The target is a toxin, possibly one domain of a longer protein.

Target sequence: MRPAARLAGTGFCVTNSFKLTEDAERDVIDIYLYTVEHFGAAQAEKYSVELFQRFSQIAQNPTLGRSFADIHPGTLRTNQGSHAIYYKKHGEFVLVLRILHQMMDPARHLDE

Starting binder, a 78-residue minibinder and the first parent: MEEEWEEMFRSFRKMVKRFFKRMREGGADEEEAERFMDLAIKALEFFIKLARRNPENFPQIFRIFVKAAQRMFERLMQ

Computed backbone of the complex, before any changes:
């Protein structure tokens, strides 16, 4: 007896994933703590969920971001809330380089 | 790999235990300690939820949580 093993969900489970650099990890921590302090834990949780959902989206479709190559070769940019996410493709995963407030100068913060 | 997870979890547990010991011994009032515990529990539940949705990123998500908690703890202990 063989059960029907056709699962629609498996079709979107691709191997593409994301990873954060140490700098991007620090950016996430800074954003979380700032948001908790100024807007409360509920808002910080909501914003962090949205941020990680965005990481998953760009991992599944890296072309969602705009090229930022004029300033930093190979780098893509997409927005989430008040921040811009800077990332690049790195083989089978997307490497998140920085998450900077949209008012910041990305050229000064993307080295390394 | 399994050892990194246990080490991170052990480190976080030690930090929480130290904070509660300090609060009980008069390092912070009882109301402040209760607020911190509530925030810490909610944050932990939230980061676990994130990690479950992003299983390949669990080590990095947990490290982010531990570092954020350490910064909060250090701010309170100054």
């Amino acid at each position: 007896m063989r059960p029907a093993a056709r699962l629609a969900g498996t079709g979107f489970c691709v191997t593409n994933s994301f990873k954060l650099t140490e700098d991007a990890e620090r950016d996430v921590i800074d954003i979380y703590l700032y948001t908790v302090e100024h807007f409360g834990a509920a808002q910080a949780e909501k914003y962090s969920v949205e941020l990680f959902q965005r990481f998953s989206q760009i991992a599944q479709n890296p072309t969602l971001g705009r090229s930022f190559a004029d300033i930093h070769p190979g780098t893509l940019r997409t927005n989430q809330g008040s921040h811009a996410i800077y990332y690049k493709k790195h083989g089978e995963f997307v490497l998140v380089l920085r998450i900077l407030h949209q008012m910041m100068d990305p050229a000064r913060h993307l080295d390394e | 790999m399994e050892e990194e997870w246990e080490e991170m979890f052990r480190s976080f547990r030690k930090m929480v235990k130290r904070f509660f010991k300090r609060m009980r011994e008069g390092g912070a009032d009882e109301e402040e300690a209760e607020r911190f515990m509530d925030l810490a529990i909610k944050a932990l539940e939230f980061f676990i939820k994130l990690a479950r949705r992003n299983p390949e990123n669990f080590p990095q998500i947990f490290r982010i949580f531990v570092k954020a908690a350490q910064r909060m703890f250090e701010r309170l202990m100054q």

The structures and the binding effects below were all computed, not measured.

## Mutant 1: R71K

The first mutation replaced the arginine at binder position 71, in helix 3, with lysine. No change in binding was predicted, so the starting design remained the parent.

In the parent, R71 lay against the target's I29 and L33 and formed a salt bridge with its D30. K71 kept all three contacts in the model, and the binder's neighboring R75 also came to rest on L33. Lysine carries the same positive charge as arginine, which probably explains why the swap cost nothing: D30 still had a partner, and the carbon chain still covered the two greasy residues.

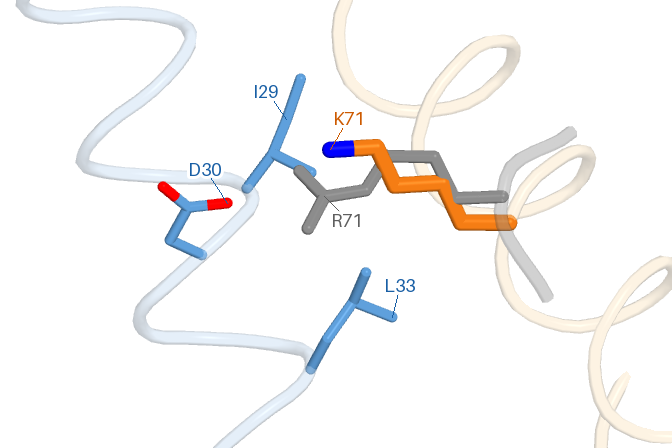
Close-up of R71K, with the old side chain in gray, the new one in orange and the target's I29, D30 and L33 in blue. Throughout, dashed lines are the polar contacts of just the one model drawn; the description keeps to bonds found in a majority of the models.

## Mutant 2: N54Y and K67S

Two mutations came together: N54Y in the loop between helices 2 and 3, and K67S in helix 3. The pair gave a predicted gain in binding, and this mutant became the new parent.

N54 had touched the target's F18 and hydrogen-bonded to its S56. Y54 gave up that hydrogen bond but reached two aromatic residues, F18 and F52. At position 67, the shorter serine still met the target's I29, as the lysine had. Elsewhere, the binder's L50 lost its contact with V49. The larger aromatic surface of tyrosine may have suited F18 and F52, but the two mutations were not separated here, so neither can be given the credit.

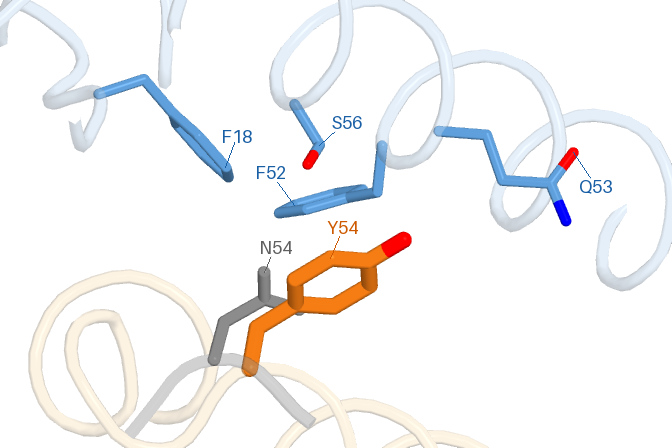
Close-up of N54Y beside the target's F18, F52, Q53 and S56.

## Mutant 3: A43S and R63N

This mutant changed A43 in helix 2 to serine and R63 in helix 3 to asparagine. Predicted binding was essentially level with the parent, which was kept.

A43 had made only slight contact with the target's Y32, whereas S43 formed a hydrogen bond to it. R63 had held the target's E25 through a salt bridge; N63, which has no charge, held the same residue by a hydrogen bond instead. One polar contact was gained while a charged one was softened, and the two effects may have offset each other. The pair cannot show whether either mutation alone would have mattered.

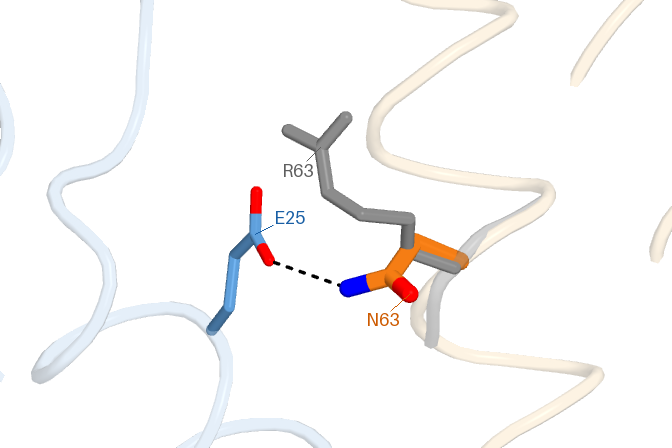
Close-up of R63N beside the target's E25.

## Mutant 4: Y54I and I61M

Here the loop tyrosine at 54 became isoleucine, and I61 in helix 3 became methionine. A large loss in binding was predicted, and the parent stood.

In the parent, Y54 lay against the target's F18 and F52, and I61 also rested on F52, so both mutations fell around the same aromatic residue. The model did not place the mutant reliably against the target, so there are no new contacts to compare with the old. The result fits a need for well-matched side chains around F52, but it does not say which of the two mutations did the damage.

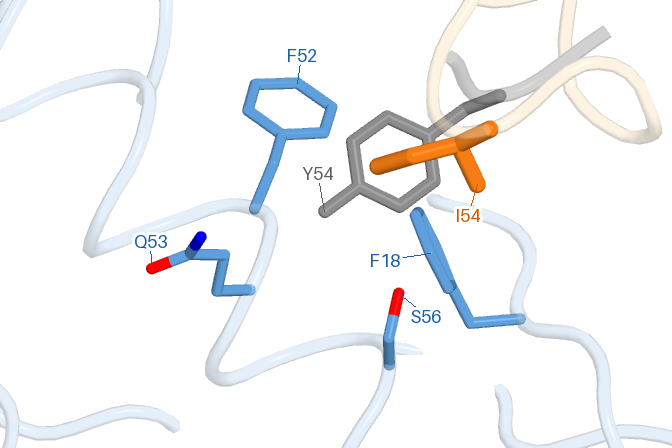
Close-up of Y54I beside the target's F18, F52, Q53 and S56.

## Mutant 5: A43Y and M72L

A43 in helix 2 was changed to tyrosine and M72 in helix 3 to leucine. The mutant was predicted to bind about as tightly as the parent, which was retained.

Y43 made a fuller contact with the target's Y32 than the small alanine had. L72 touched L33 lightly, as M72 had, and also grazed V36. Around them the contacts were reshuffled: the binder's L50 regained V49 and its F65 met Y32 and S48, while F46 lost V49, F47 lost Y32 and S67 lost I29. The gains and losses may simply have balanced. Swapping methionine for leucine at 72 kept that side chain greasy.

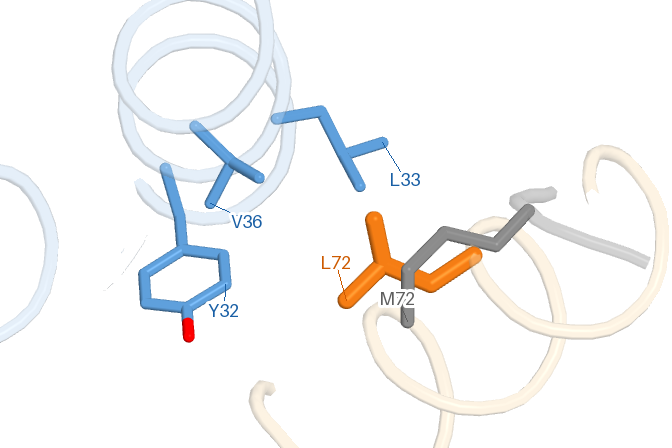
Close-up of M72L beside the target's Y32, L33 and V36.

## Mutant 6: I61T

A single mutation turned I61, in helix 3, into threonine. It was predicted to weaken binding by a large margin, so the parent did not change.

I61 had rested on the target's F52. T61 is smaller and carries a hydroxyl group, and in the model it made only marginal contact with that ring. No other contact was recorded as changing. The likely reason for the loss is that F52 offers a greasy surface, which a shorter, more polar side chain covers poorly. As this mutation was made alone, the predicted loss belongs to it.

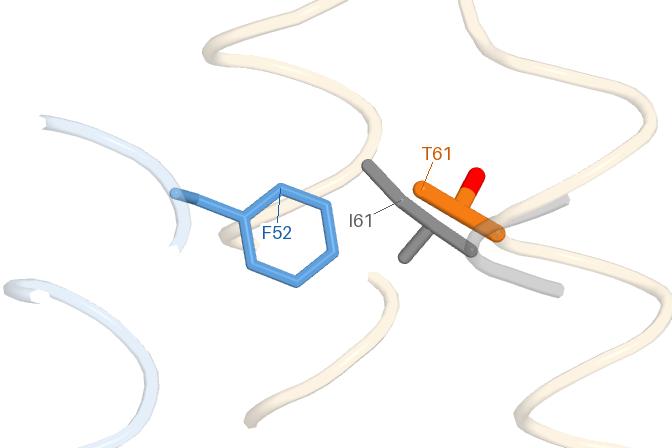
Close-up of I61T beside the target's F52.

## Mutant 7: I64W

I64, one helical turn beyond I61 in helix 3, was replaced with tryptophan. The result was a large predicted loss, and the parent was kept.

I64 had nestled among the target's E25, V28 and I29. W64 still met V28 and I29 and reached Y32 as well, but it no longer touched E25, and the binder's S67 lost its contact with I29. The new side chain therefore did not lack greasy contact. More probably, tryptophan was too bulky for a space that isoleucine had filled well.

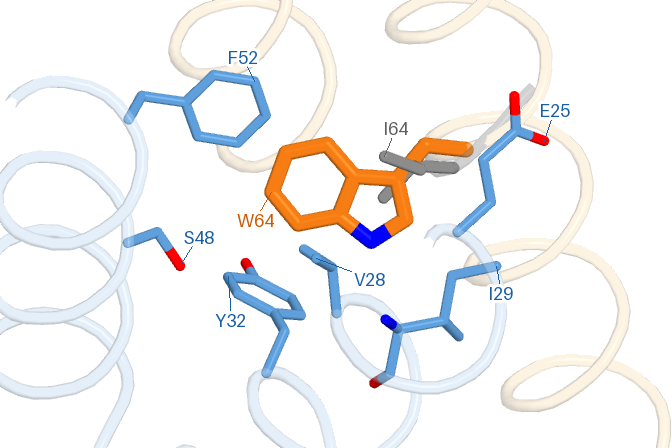
Close-up of I64W beside the target's E25, V28, I29, Y32, S48 and F52.

## Mutant 8: F46Q

In helix 2, F46 was changed to glutamine. Predicted binding held steady, and the parent went forward unchanged.

F46 had covered the target's E45, S48 and V49. Q46 lost V49 but stayed against E45, with hydrogen bonds to that residue's backbone and to S48. Nearby, the binder's L50 picked up V49 and its F65 picked up Y32, while F47 let go of Y32. E45 and S48 are polar, so glutamine could plausibly replace greasy contact with hydrogen bonds there.

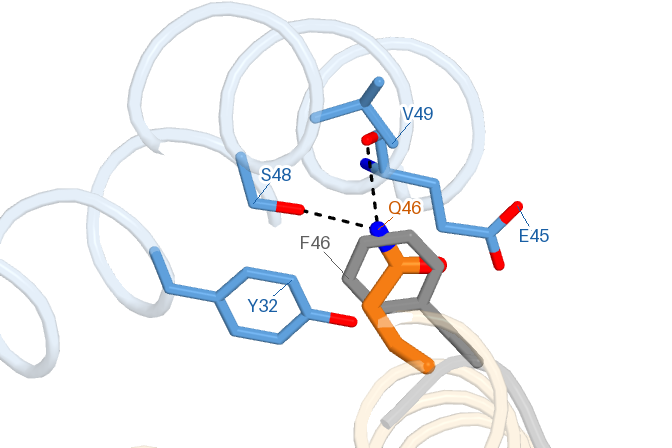
Close-up of F46Q beside the target's Y32, E45, S48 and V49.

## Mutant 9: Q60I

This mutation put isoleucine in place of Q60, near the start of helix 3. A plain loss in binding was predicted, and the parent remained in place.

Q60 had done several jobs at once: it hydrogen-bonded to the backbone of the target's L20 and to E25, and it lay against both residues. I60 kept only its contact with E25. The binder's Y54 gained a hydrogen bond to the backbone of F52 and A68 gained contact with Y32, but I64 lost E25. Isoleucine's side chain cannot form hydrogen bonds, so the loss of both polar links is the likely cause.

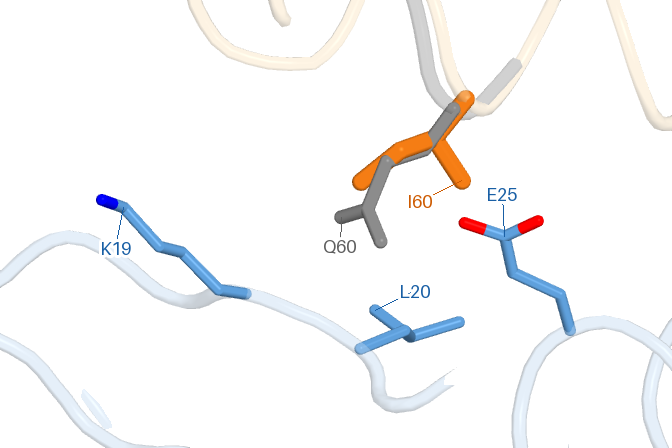
Close-up of Q60I beside the target's K19, L20 and E25.

## Mutant 10: Y54V and R75K

The loop tyrosine at 54 became valine, and R75, late in helix 3, became lysine. This pair was predicted to bind far more weakly, and the parent was not replaced.

Y54 had touched the target's F18 and F52; V54, much smaller and not aromatic, touched only F18. At position 75, the salt bridge with the target's E37 survived the change from arginine to lysine. The contacts therefore point to the lost F52 contact as the likelier cause, though the mutations were made together and R75K cannot be cleared.

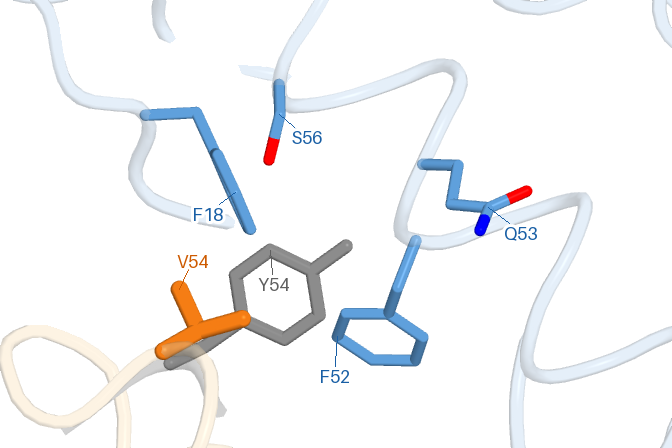
Close-up of Y54V beside the target's F18, F52, Q53 and S56.

## Mutant 11: L50H

L50, toward the end of helix 2, was changed to histidine. Another large loss in binding was predicted, leaving the parent as it was.

L50 had sat against the target's F52. H50 still met F52 and touched V49 too, so a simple tally of contacts would not have foretold the result. Histidine is more polar than leucine, and it probably sat less comfortably against these two greasy residues.

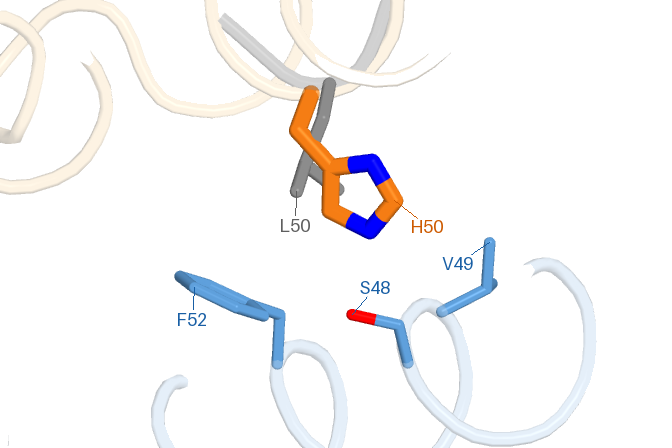
Close-up of L50H beside the target's S48, V49 and F52.

## Mutant 12: E56F

In the loop before helix 3, E56 was replaced with phenylalanine. The prediction showed no real difference in binding, and the parent was kept.

E56 had been only marginally in contact with the target's S17. F56 turned to a different residue, V14, and lay against it. Two greasy side chains meeting would normally be welcome, but here the new contact brought no predicted benefit, and the contacts do not show why.

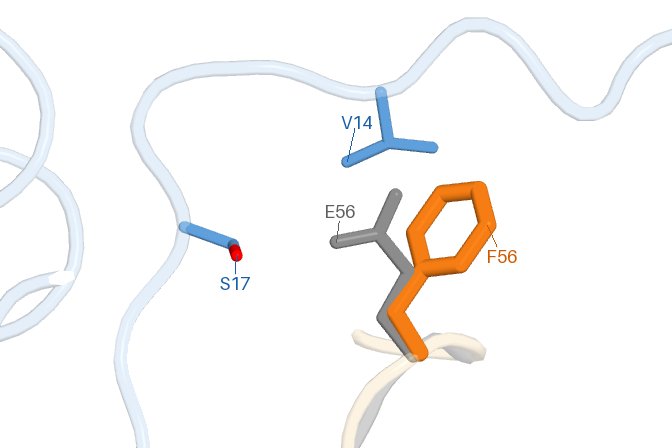
Close-up of E56F beside the target's V14 and S17.

## Mutant 13: A68L

A68, in the middle of helix 3, was enlarged to leucine. Predicted binding stayed where it was, and so did the parent.

A68 had made faint contact with the target's I29, Y32 and L33. L68 pressed on all three more fully, as expected of a larger greasy side chain. That extra contact did not translate into tighter predicted binding. Any benefit may have been offset by a cost that the contacts do not reveal.

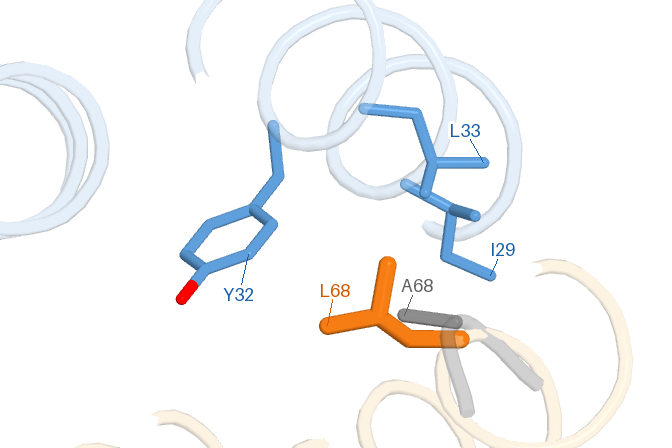
Close-up of A68L beside the target's I29, Y32 and L33.

## Mutant 14: I61T and M72Q

Threonine returned at position 61, this time with M72Q further along helix 3. The mutant was predicted to bind far more weakly than the parent, which was retained.

I61 had covered the target's F52, and M72 had lightly touched L33. The model gave no dependable placement for the mutant, so its own contacts cannot be read. I61T alone had already brought a large predicted loss, which may be enough to account for this one. What M72Q added, if anything, remains unknown.

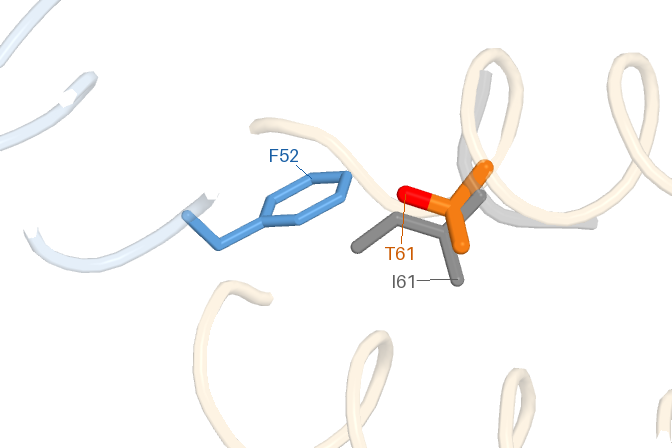
Close-up of I61T beside the target's F52.

## Mutant 15: F46L and R71K

This mutant joined F46L in helix 2 to R71K in helix 3. Binding was predicted to be much the same, and the parent was kept.

L46 held on to the target's E45 and S48, lost V49 and gained Y32. K71 kept L33 but lost both I29 and the salt bridge with D30. Other binder residues shifted too: K42 met A41, K49 formed a salt bridge with E45 and L50 regained V49, while F47 lost Y32. The new salt bridge may have helped to make up for the lost one.

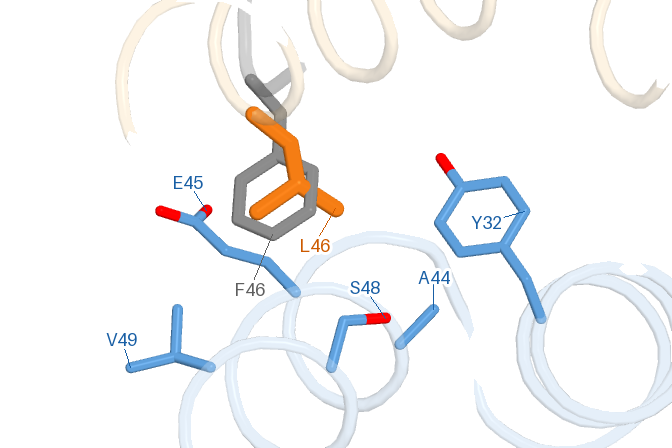
Close-up of F46L beside the target's Y32, A44, E45, S48 and V49.

## Mutant 16: F58R

F58, at the start of helix 3, was changed to arginine. The mutation was predicted to strengthen binding, and this mutant became the new parent.

Neither F58 nor R58 held a steady contact with the target, so the interface does not explain the gain. An exposed phenylalanine is often a poor fit for water, and a charged arginine may have suited the binder's own surface better, but that is only a guess.

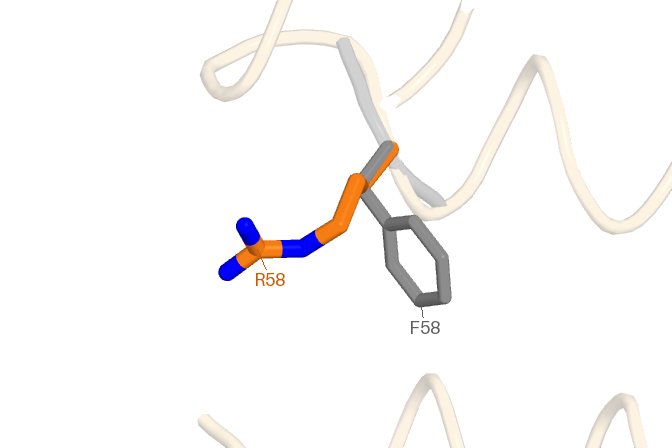
Close-up of F58R, with no target residue near enough to be drawn.

## Mutant 17: R71K

The lysine swap at position 71 was made once more, now on the parent carrying Y54, S67 and R58. Again no change in binding was predicted, and the parent stood.

R71 had touched the target's I29 and L33 and paired with D30. K71 kept L33 and the salt bridge but lost I29. The preserved positive charge is the likely reason that the swap was tolerated.

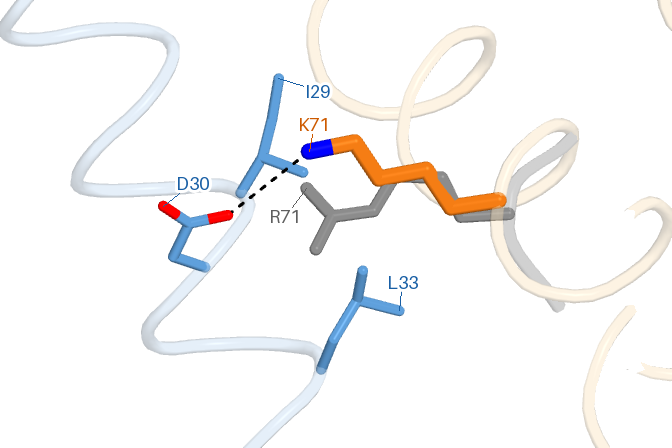
Close-up of R71K beside the target's I29, D30 and L33.

## The final design

The best design was the parent left after the last mutant: the starting binder with N54Y, K67S and F58R. It was predicted to bind far more tightly than the start, and its modelled interface was a confident one.

Final sequence: MEEEWEEMFRSFRKMVKRFFKRMREGGADEEEAERFMDLAIKALEFFIKLARRYPENRPQIFRIFVSAAQRMFERLMQ

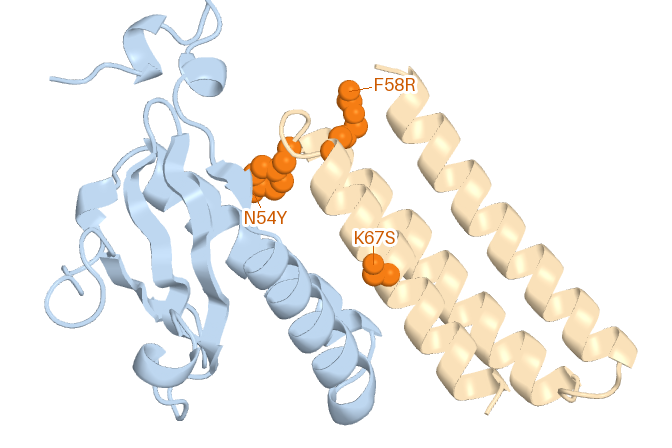
The whole final complex, with the target in pale blue, the binder in pale orange and the side chains that differ from the start as orange spheres.

## What this target wants from a binder

The predictions favor a greasy center facing the target's F52, V28 and I29. Isoleucine served best at binder positions 61 and 64, and leucine at 50. Threonine at 61, tryptophan at 64 and histidine at 50 each brought a large predicted loss on their own, so this center is best spared polar or oversized replacements.

Beside it, position 60 favors a side chain that can hydrogen-bond, as glutamine did with L20's backbone and E25; isoleucine there was predicted to bind more weakly. Position 54 seems to want tyrosine against F18 and F52. Isoleucine and valine both came with large losses, but every change at 54 was paired with another, so this lesson is probable rather than settled.

Around the edge, positive charge matches the target's acidic residues: R63 faces E25, R71 faces D30 and R75 faces E37. Lysine was an even trade for arginine at 71, while the evidence at 63 and 75 is clouded by paired mutations. Position 46 accepted glutamine alone, and leucine alongside R71K, without a predicted cost.

Added bulk is no guarantee of improvement. Larger side chains at 56 and 68 made new or fuller contacts, yet predicted binding did not move. F58R, in contrast, gave a predicted gain without touching the target, so residues outside the interface deserve attention too.